Engineer: The target is an HPt domain-containing protein from Flavobacteriaceae, possibly one domain of it: MSKGYSLKNVNELSGGDDEFVAVLVQTFLEEIPPDLDSMVQAVDSDNPQMAYQYAHKMKPNLQLFDIDLLTQIKQVEAWSKNNKAKEQIKPVLNDIVAAVNNAIEHLKEDFA

The starting binder is a nanobody: EVQLLESGGGEVQPGGSLRLSCAASGFTLSSYYMSWYRQAPGKQREWVSYIGNLGFIIYAESVKGRFTISRDNAKNTLYLQMSSLRAEDTAVYYCAKIIVERVNYILVPKGKVWGQGTLVTVKP

Modelled complex:
Amino acid sequence: MSKGYSLKNVNELSGGDDEFVAVLVQTFLEEIPPDLDSMVQAVDSDNPQMAYQYAHKMKPNLQLFDIDLLTQIKQVEAWSKNNKAKEQIKPVLNDIVAAVNNAIEHLKEDFA
Amino acid sequence: EVQLLESGGGEVQPGGSLRLSCAASGFTLSSYYMSWYRQAPGKQREWVSYIGNLGFIIYAESVKGRFTISRDNAKNTLYLQMSSLRAEDTAVYYCAKIIVERVNYILVPKGKVWGQGTLVTVKP
Repeated sequence: MSKGYSLKNVNELSGGDDEFVAVLVQTFLEEIPPDLDSMVQAVDSDNPQMAYQYAHKMKPNLQLFDIDLLTQIKQVEAWSKNNKAKEQIKPVLNDIVAAVNNAIEHLKEDFA
Repeated sequence: EVQLLESGGGEVQPGGSLRLSCAASGFTLSSYYMSWYRQAPGKQREWVSYIGNLGFIIYAESVKGRFTISRDNAKNTLYLQMSSLRAEDTAVYYCAKIIVERVNYILVPKGKVWGQGTLVTVKP
């Protein structure tokens, strides 16, 4: 039901300039899907350093689009710094993937 | 030096078609975010269409389904194919290179480099 994102921070950053909003939306849609996939693959491959890097990399864009995933992203970053098995973070990864894909779907509909 | 040179404008009757070209020099067009804009007499410049470096395309609602943005990387040229033209499409058309800066992993738009413009007139 929820769009899973808002443009509040995007509009603030763009100064209300519609073409700058379009650039920010477009670069989100181009860059976040491969970063999300890379984070998931890093966890699956037992590569916590890369999982941390992609979680950390995505965080500013997720916050820019007001996607409520800060807690979950921090859990991936924390998991990356300990010796816990990947099965322990997988439920959090599934939540991140679902929320990001939902936001992407609605963004595409709203800017199509 | 970075330069954008539009061409292909002209006079056309309603329902007609035109193809605008934007020849880029001083940079590789396919590595950047490019847009078409237009400015009707006495009006503010408005965005028309956008093409990203990976080929993601967005249109303003007023031109969706009638205009097609594309590029030819070998010729370093951006195109706007316009069809089903209407009187309200009369304007000077500009191509633009969007200036971006990476700030804290966000690619932030900062400004534009403009071409000289090409006039499109739709007359009965």

Where do they meet?

Analyst: Mainly on the target's helices, along Glu19 to Glu31 and His56 to Leu64. The binder's CDR1, CDR2 and framework face the first stretch, while CDR3 reaches both. Numbering is sequential along each chain, not an antibody scheme. All structures and outcomes here are computed, not measured.

Engineer: In CDR3, Ile106 rests against target Pro60 and Leu64. What does p.Ile106Val do?

Analyst: It is predicted to be tolerated, and the start remains the incumbent, our best so far. Valine loses Leu64 but keeps Pro60, so a smaller hydrophobic side chain apparently suffices.

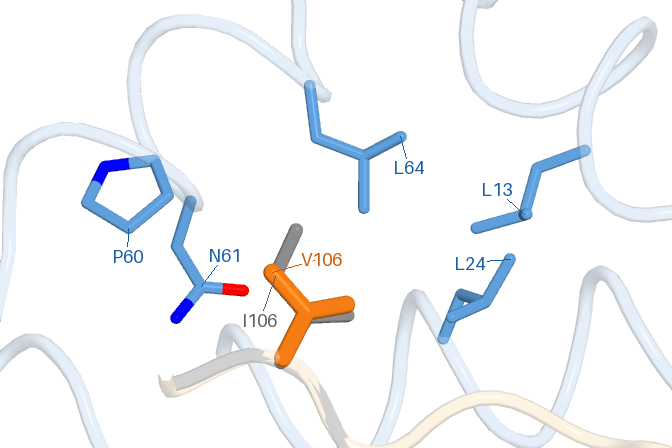
p.Ile106Val, old side chain gray and new orange, with target Pro60, Leu64 and neighbours in blue. Throughout, dashed lines are the polar contacts of just the one model drawn; the discussion ignores those that don't recur across predictions.

Engineer: CDR2's Phe56 touches target Gln26, Leu29 and Glu30. How about p.Phe56Tyr?

Analyst: It ranks about the same, so phenylalanine stays. Tyrosine hydrogen-bonds to the target's Leu29 backbone and reaches its Lys108, perhaps just repaying the cost of taking a hydroxyl out of water.

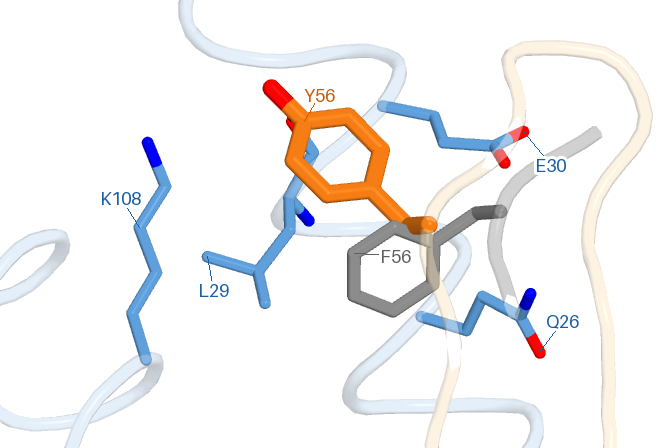
p.Phe56Tyr with target Gln26, Leu29, Glu30 and Lys108.

Engineer: And p.Ile106His, where isoleucine meets target Pro60 and Leu64?

Analyst: Predicted affinity is lower. Histidine only grazes those residues and target Asn61. A polar ring probably suits this hydrophobic patch less than isoleucine or valine does.

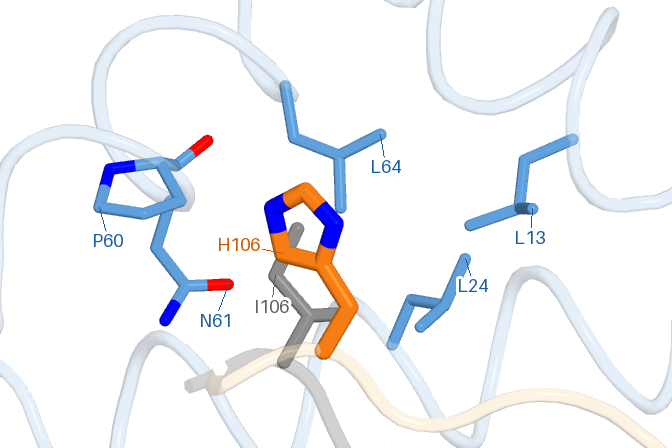
p.Ile106His with target Pro60, Asn61 and Leu64.

Engineer: In CDR2, Asn53 brushes target Glu30 and Ile57 has no lasting contact. What of p.Asn53Arg + p.Ile57Thr?

Analyst: This variant ranks better and becomes the incumbent. Arg53 forms salt bridges with target Glu30 and Glu31, plus a backbone hydrogen bond to Glu30, while Thr57 makes only faint contacts. Charge pairing is a plausible reason, but neither mutation is isolated.

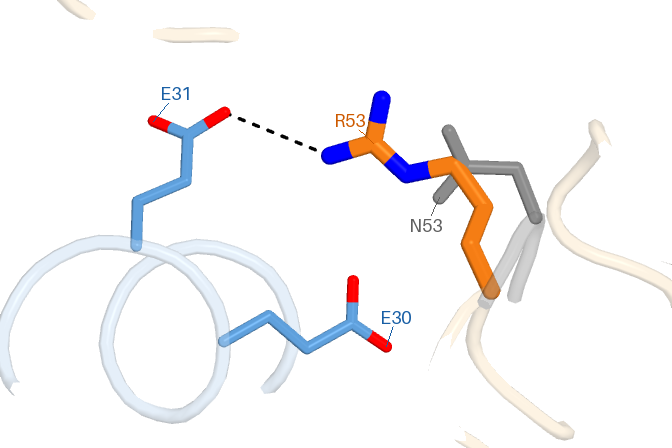
p.Asn53Arg with target Glu30 and Glu31.

Engineer: CDR1's Tyr33 contacts target Gln26, Thr27 and Glu30, and CDR2's Ile58 covers target Ala22, Val25, Gln26 and Phe111. How does p.Tyr33Asn + p.Ile58Asn fare?

Analyst: Computed binding is about level, and the incumbent stays. Both asparagines hardly reach the target. New contacts elsewhere, including a hydrogen bond from binder Ser35 to target Glu19, may compensate.

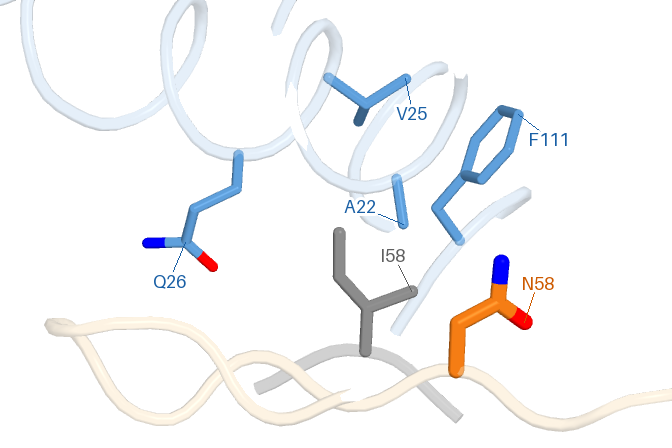
p.Ile58Asn with target Ala22, Val25, Gln26 and Phe111.

Engineer: CDR2's Gly52 lightly touches target Gln26 and Glu30. What happens with p.Gly52Met?

Analyst: It is predicted to bind worse. Methionine lies against Gln26, but the binder shifts and its Tyr33 loses target Thr27 and Glu30. There seems to be too little room for a long side chain.

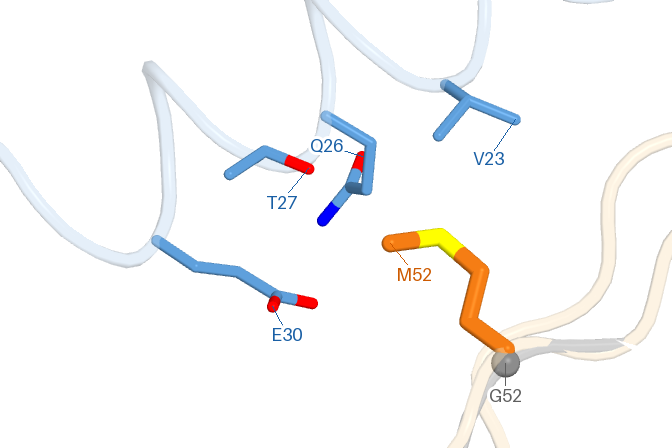
p.Gly52Met with target Gln26 and Glu30, the old binder overlaid on the new pose.

Engineer: CDR3's Tyr105 lies across target His56, Lys57 and Pro60, its backbone hydrogen-bonded to Asn61. What about p.Tyr105Ile?

Analyst: That ranks far worse. Of those partners, isoleucine keeps only Pro60. A branched side chain probably cannot span the surface that the flat ring covers.

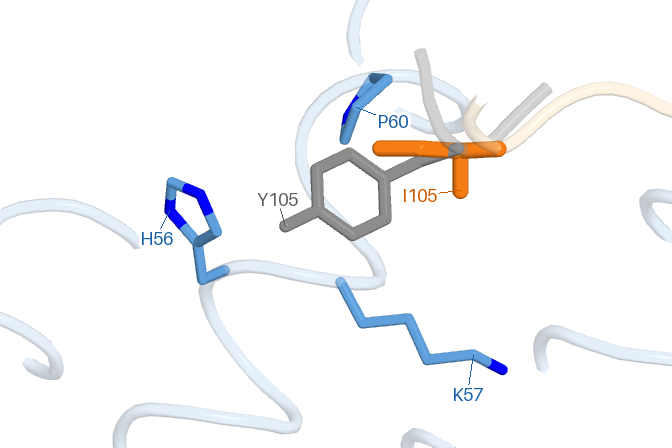
p.Tyr105Ile with target His56, Lys57 and Pro60.

Engineer: CDR3's Arg102 has a salt bridge to target Glu31. What does p.Arg102Asn do?

Analyst: Computed binding goes up, and the mutation joins the incumbent. Asn102 has no stable target contact. Binder Tyr33 switches its hydrogen bond from target Glu30 to Glu31, binder Phe56 gains contacts with Glu30, and binder Arg53 loses its bridge to Glu30. These exchanges do not clearly explain the gain.

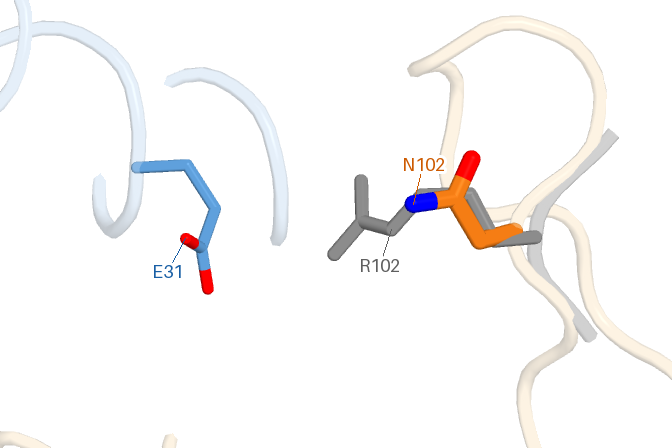
p.Arg102Asn with target Glu31.

Engineer: Besides that bond, binder Tyr33 touches target Gln26, Thr27 and Glu30. CDR3's Pro109 sits on target Phe20 and Val23. And p.Tyr33Asn + p.Pro109Tyr?

Analyst: Predicted affinity is far lower. The binder cannot be placed reliably, so there are no contacts to interpret. Since Asn33 is tolerated in an earlier pair, suspicion falls on the bulky Tyr109, without proof.

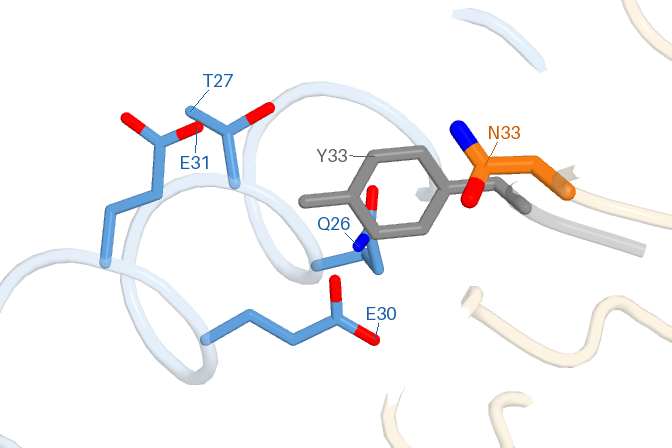
p.Tyr33Asn with target Gln26, Thr27, Glu30 and Glu31.

Engineer: What about p.Tyr105Gly, at the ring lying over target His56, Lys57 and Pro60?

Analyst: It is predicted to be severely damaging. Glycine merely skims target Pro60 and Asn61. As with isoleucine, the missing ring is the likely cause, and glycine may also loosen the loop.

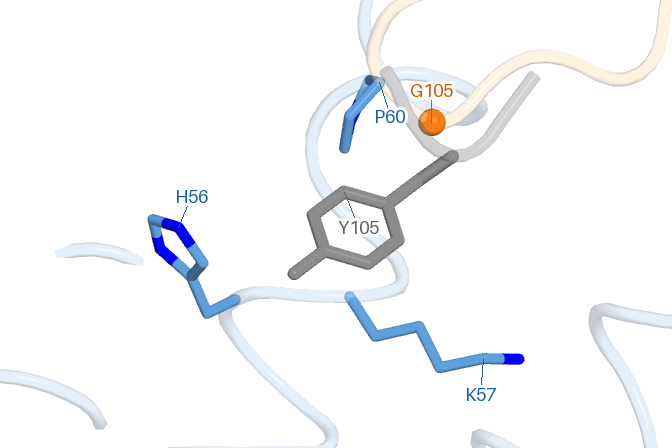
p.Tyr105Gly with target His56, Lys57 and Pro60.

Engineer: Binder Gly52 grazes target Gln26 and Glu30, while binder Ile58 meets target Ala22, Gln26 and Phe111. How does p.Gly52Ser + p.Ile58Lys rank?

Analyst: About level, so neither is kept. Serine hydrogen-bonds to Glu30 and lysine to the Phe111 backbone, possibly offsetting packing lost at binder positions 33 and 58. Serine's small size may let it fit better than methionine.

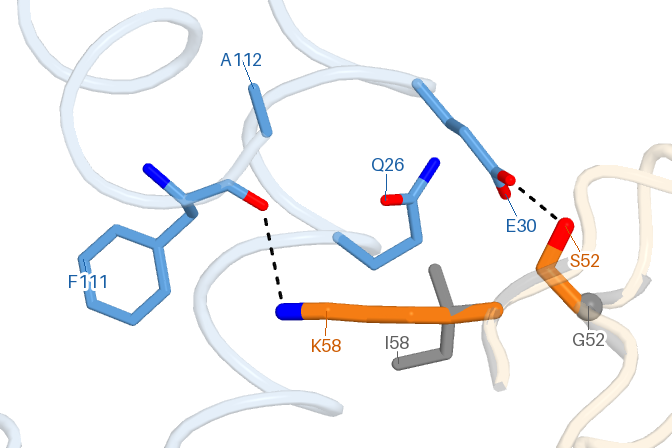
p.Gly52Ser + p.Ile58Lys with target Glu30 and Phe111, the old binder overlaid on the new pose.

Engineer: Binder Tyr33 still contacts target Gln26, Thr27, Glu30 and Glu31. What comes of p.Tyr33Ile?

Analyst: It is predicted to be advantageous and is carried forward. Isoleucine touches only Gln26, but binder Arg53 regains its salt bridge to Glu30, and the binder's Gly52 backbone bonds to Gln26. Removing the ring may let CDR2 settle against the helix.

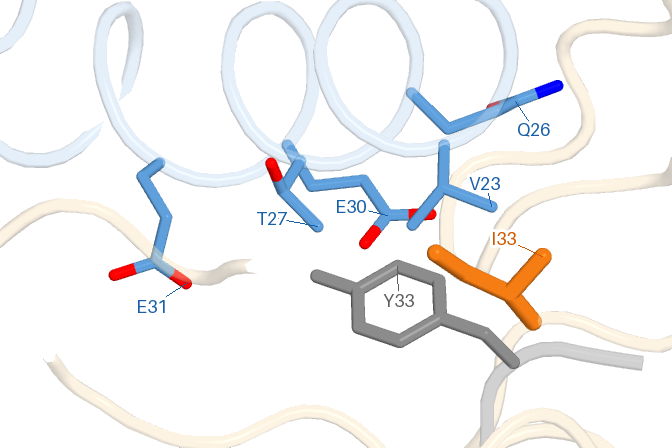
p.Tyr33Ile with target Gln26, Thr27, Glu30 and Glu31.

Engineer: And p.Pro109Lys, where proline rests on target Phe20 and Val23?

Analyst: Computed binding goes down sharply. Lysine keeps Phe20 and forms a salt bridge with target Glu19, but loses Val23. Proline's compact, rigid ring probably fits this hydrophobic spot and shapes the loop, which also agrees with the Tyr109 variant.

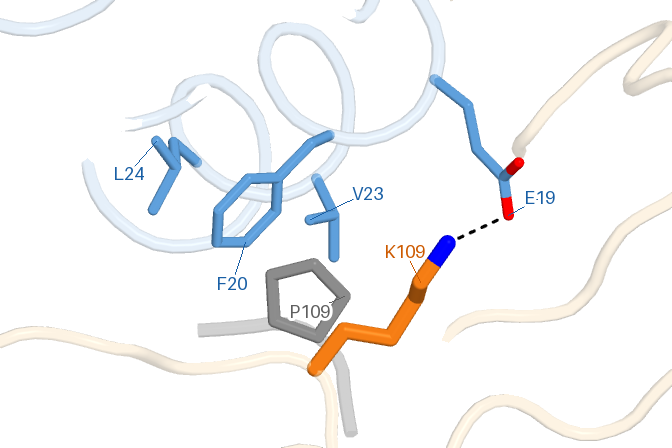
p.Pro109Lys with target Glu19, Phe20 and Val23.

Engineer: Binder Ile33 touches target Gln26, and CDR3's Val100 just reaches target Val23 and Thr27. What of p.Ile33Asn + p.Val100Trp?

Analyst: The pair is predicted to bind far worse. Tryptophan presses on Val23, asparagine makes little contact, and binder Arg53 loses several contacts with target Glu30 and Glu31. The added bulk may disturb CDR2, though either mutation could be responsible.

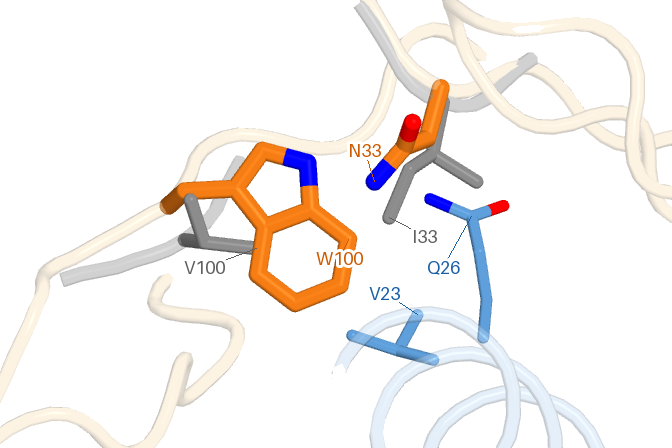
p.Ile33Asn + p.Val100Trp with target Val23 and Gln26, the old binder overlaid on the new pose.

Engineer: What about p.Ile33Asn + p.Tyr105Glu, with isoleucine on target Gln26 and tyrosine on target His56, Lys57 and Pro60?

Analyst: It ranks far worse. Asn33 has no steady partner. Glutamate keeps Lys57, Pro60 and the backbone bond to target Asn61, but loses His56. Every replacement of binder Tyr105 loses that contact, suggesting the ring matters, although Asn33 may contribute here.

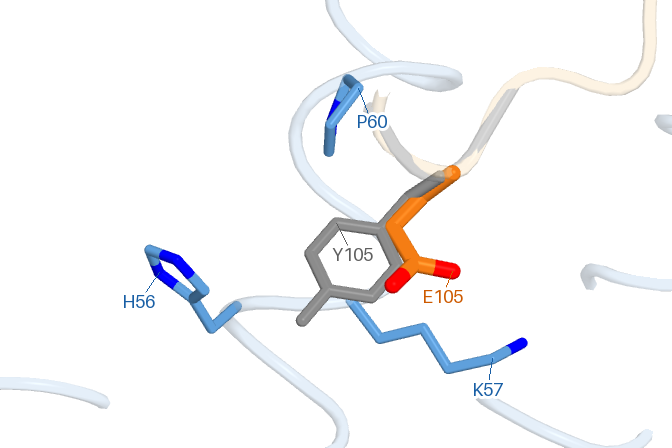
p.Tyr105Glu with target His56, Lys57 and Pro60.

Engineer: CDR3's Val108 now nestles against target Phe20 and Leu24. How does p.Val108Met do?

Analyst: Predicted affinity is essentially unchanged, so valine stays. Methionine keeps Phe20 and trades Leu24 for target Leu13, apparently an even hydrophobic exchange.

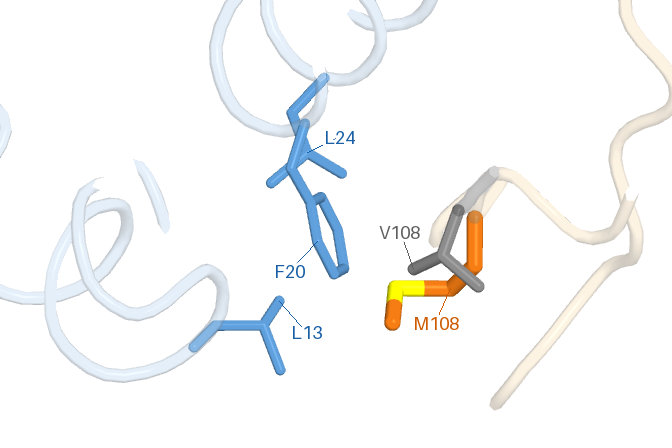
p.Val108Met with target Leu13, Phe20 and Leu24.

Engineer: Which design ranks best overall?

Analyst: The one carrying p.Tyr33Ile + p.Asn53Arg + p.Ile57Thr + p.Arg102Asn. It ranks far better than the start, and its interface is predicted with confidence.

Its sequence is: EVQLLESGGGEVQPGGSLRLSCAASGFTLSSYIMSWYRQAPGKQREWVSYIGRLGFTIYAESVKGRFTISRDNAKNTLYLQMSSLRAEDTAVYYCAKIIVENVNYILVPKGKVWGQGTLVTVKP

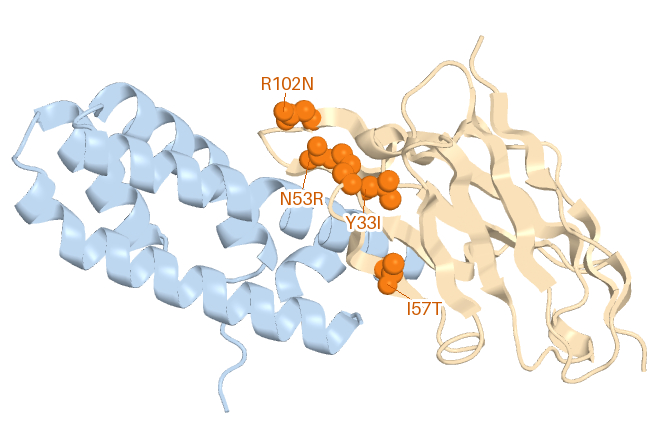
The final complex, target pale blue and binder pale orange, with side chains changed from the start as orange spheres.

Engineer: So what does this target want from a binder?

Analyst: In CDR3, the predictions favor an aromatic Tyr105 over target His56, Lys57 and Pro60, and a compact Pro109 on target Phe20 and Val23. Binder positions 106 and 108 accept some variation among aliphatic side chains.

Along the target's Gln26 to Glu31, they favor isoleucine at binder position 33, a small residue at 52, and a positive Arg53 facing the glutamates, seen only together with Thr57. Neutral asparagine is preferred to arginine at binder position 102. Position 56 takes either phenylalanine or tyrosine, and 58 tolerates polar residues in the pairs tried.

The predictions argue against replacing binder Tyr105 or Pro109, and against histidine at 106, bulk at 52 and, less certainly, tryptophan at 100. They also caution against choosing a residue for its salt bridge alone, since binder Arg102 and Lys109 each make one and rank worse than an uncharged alternative.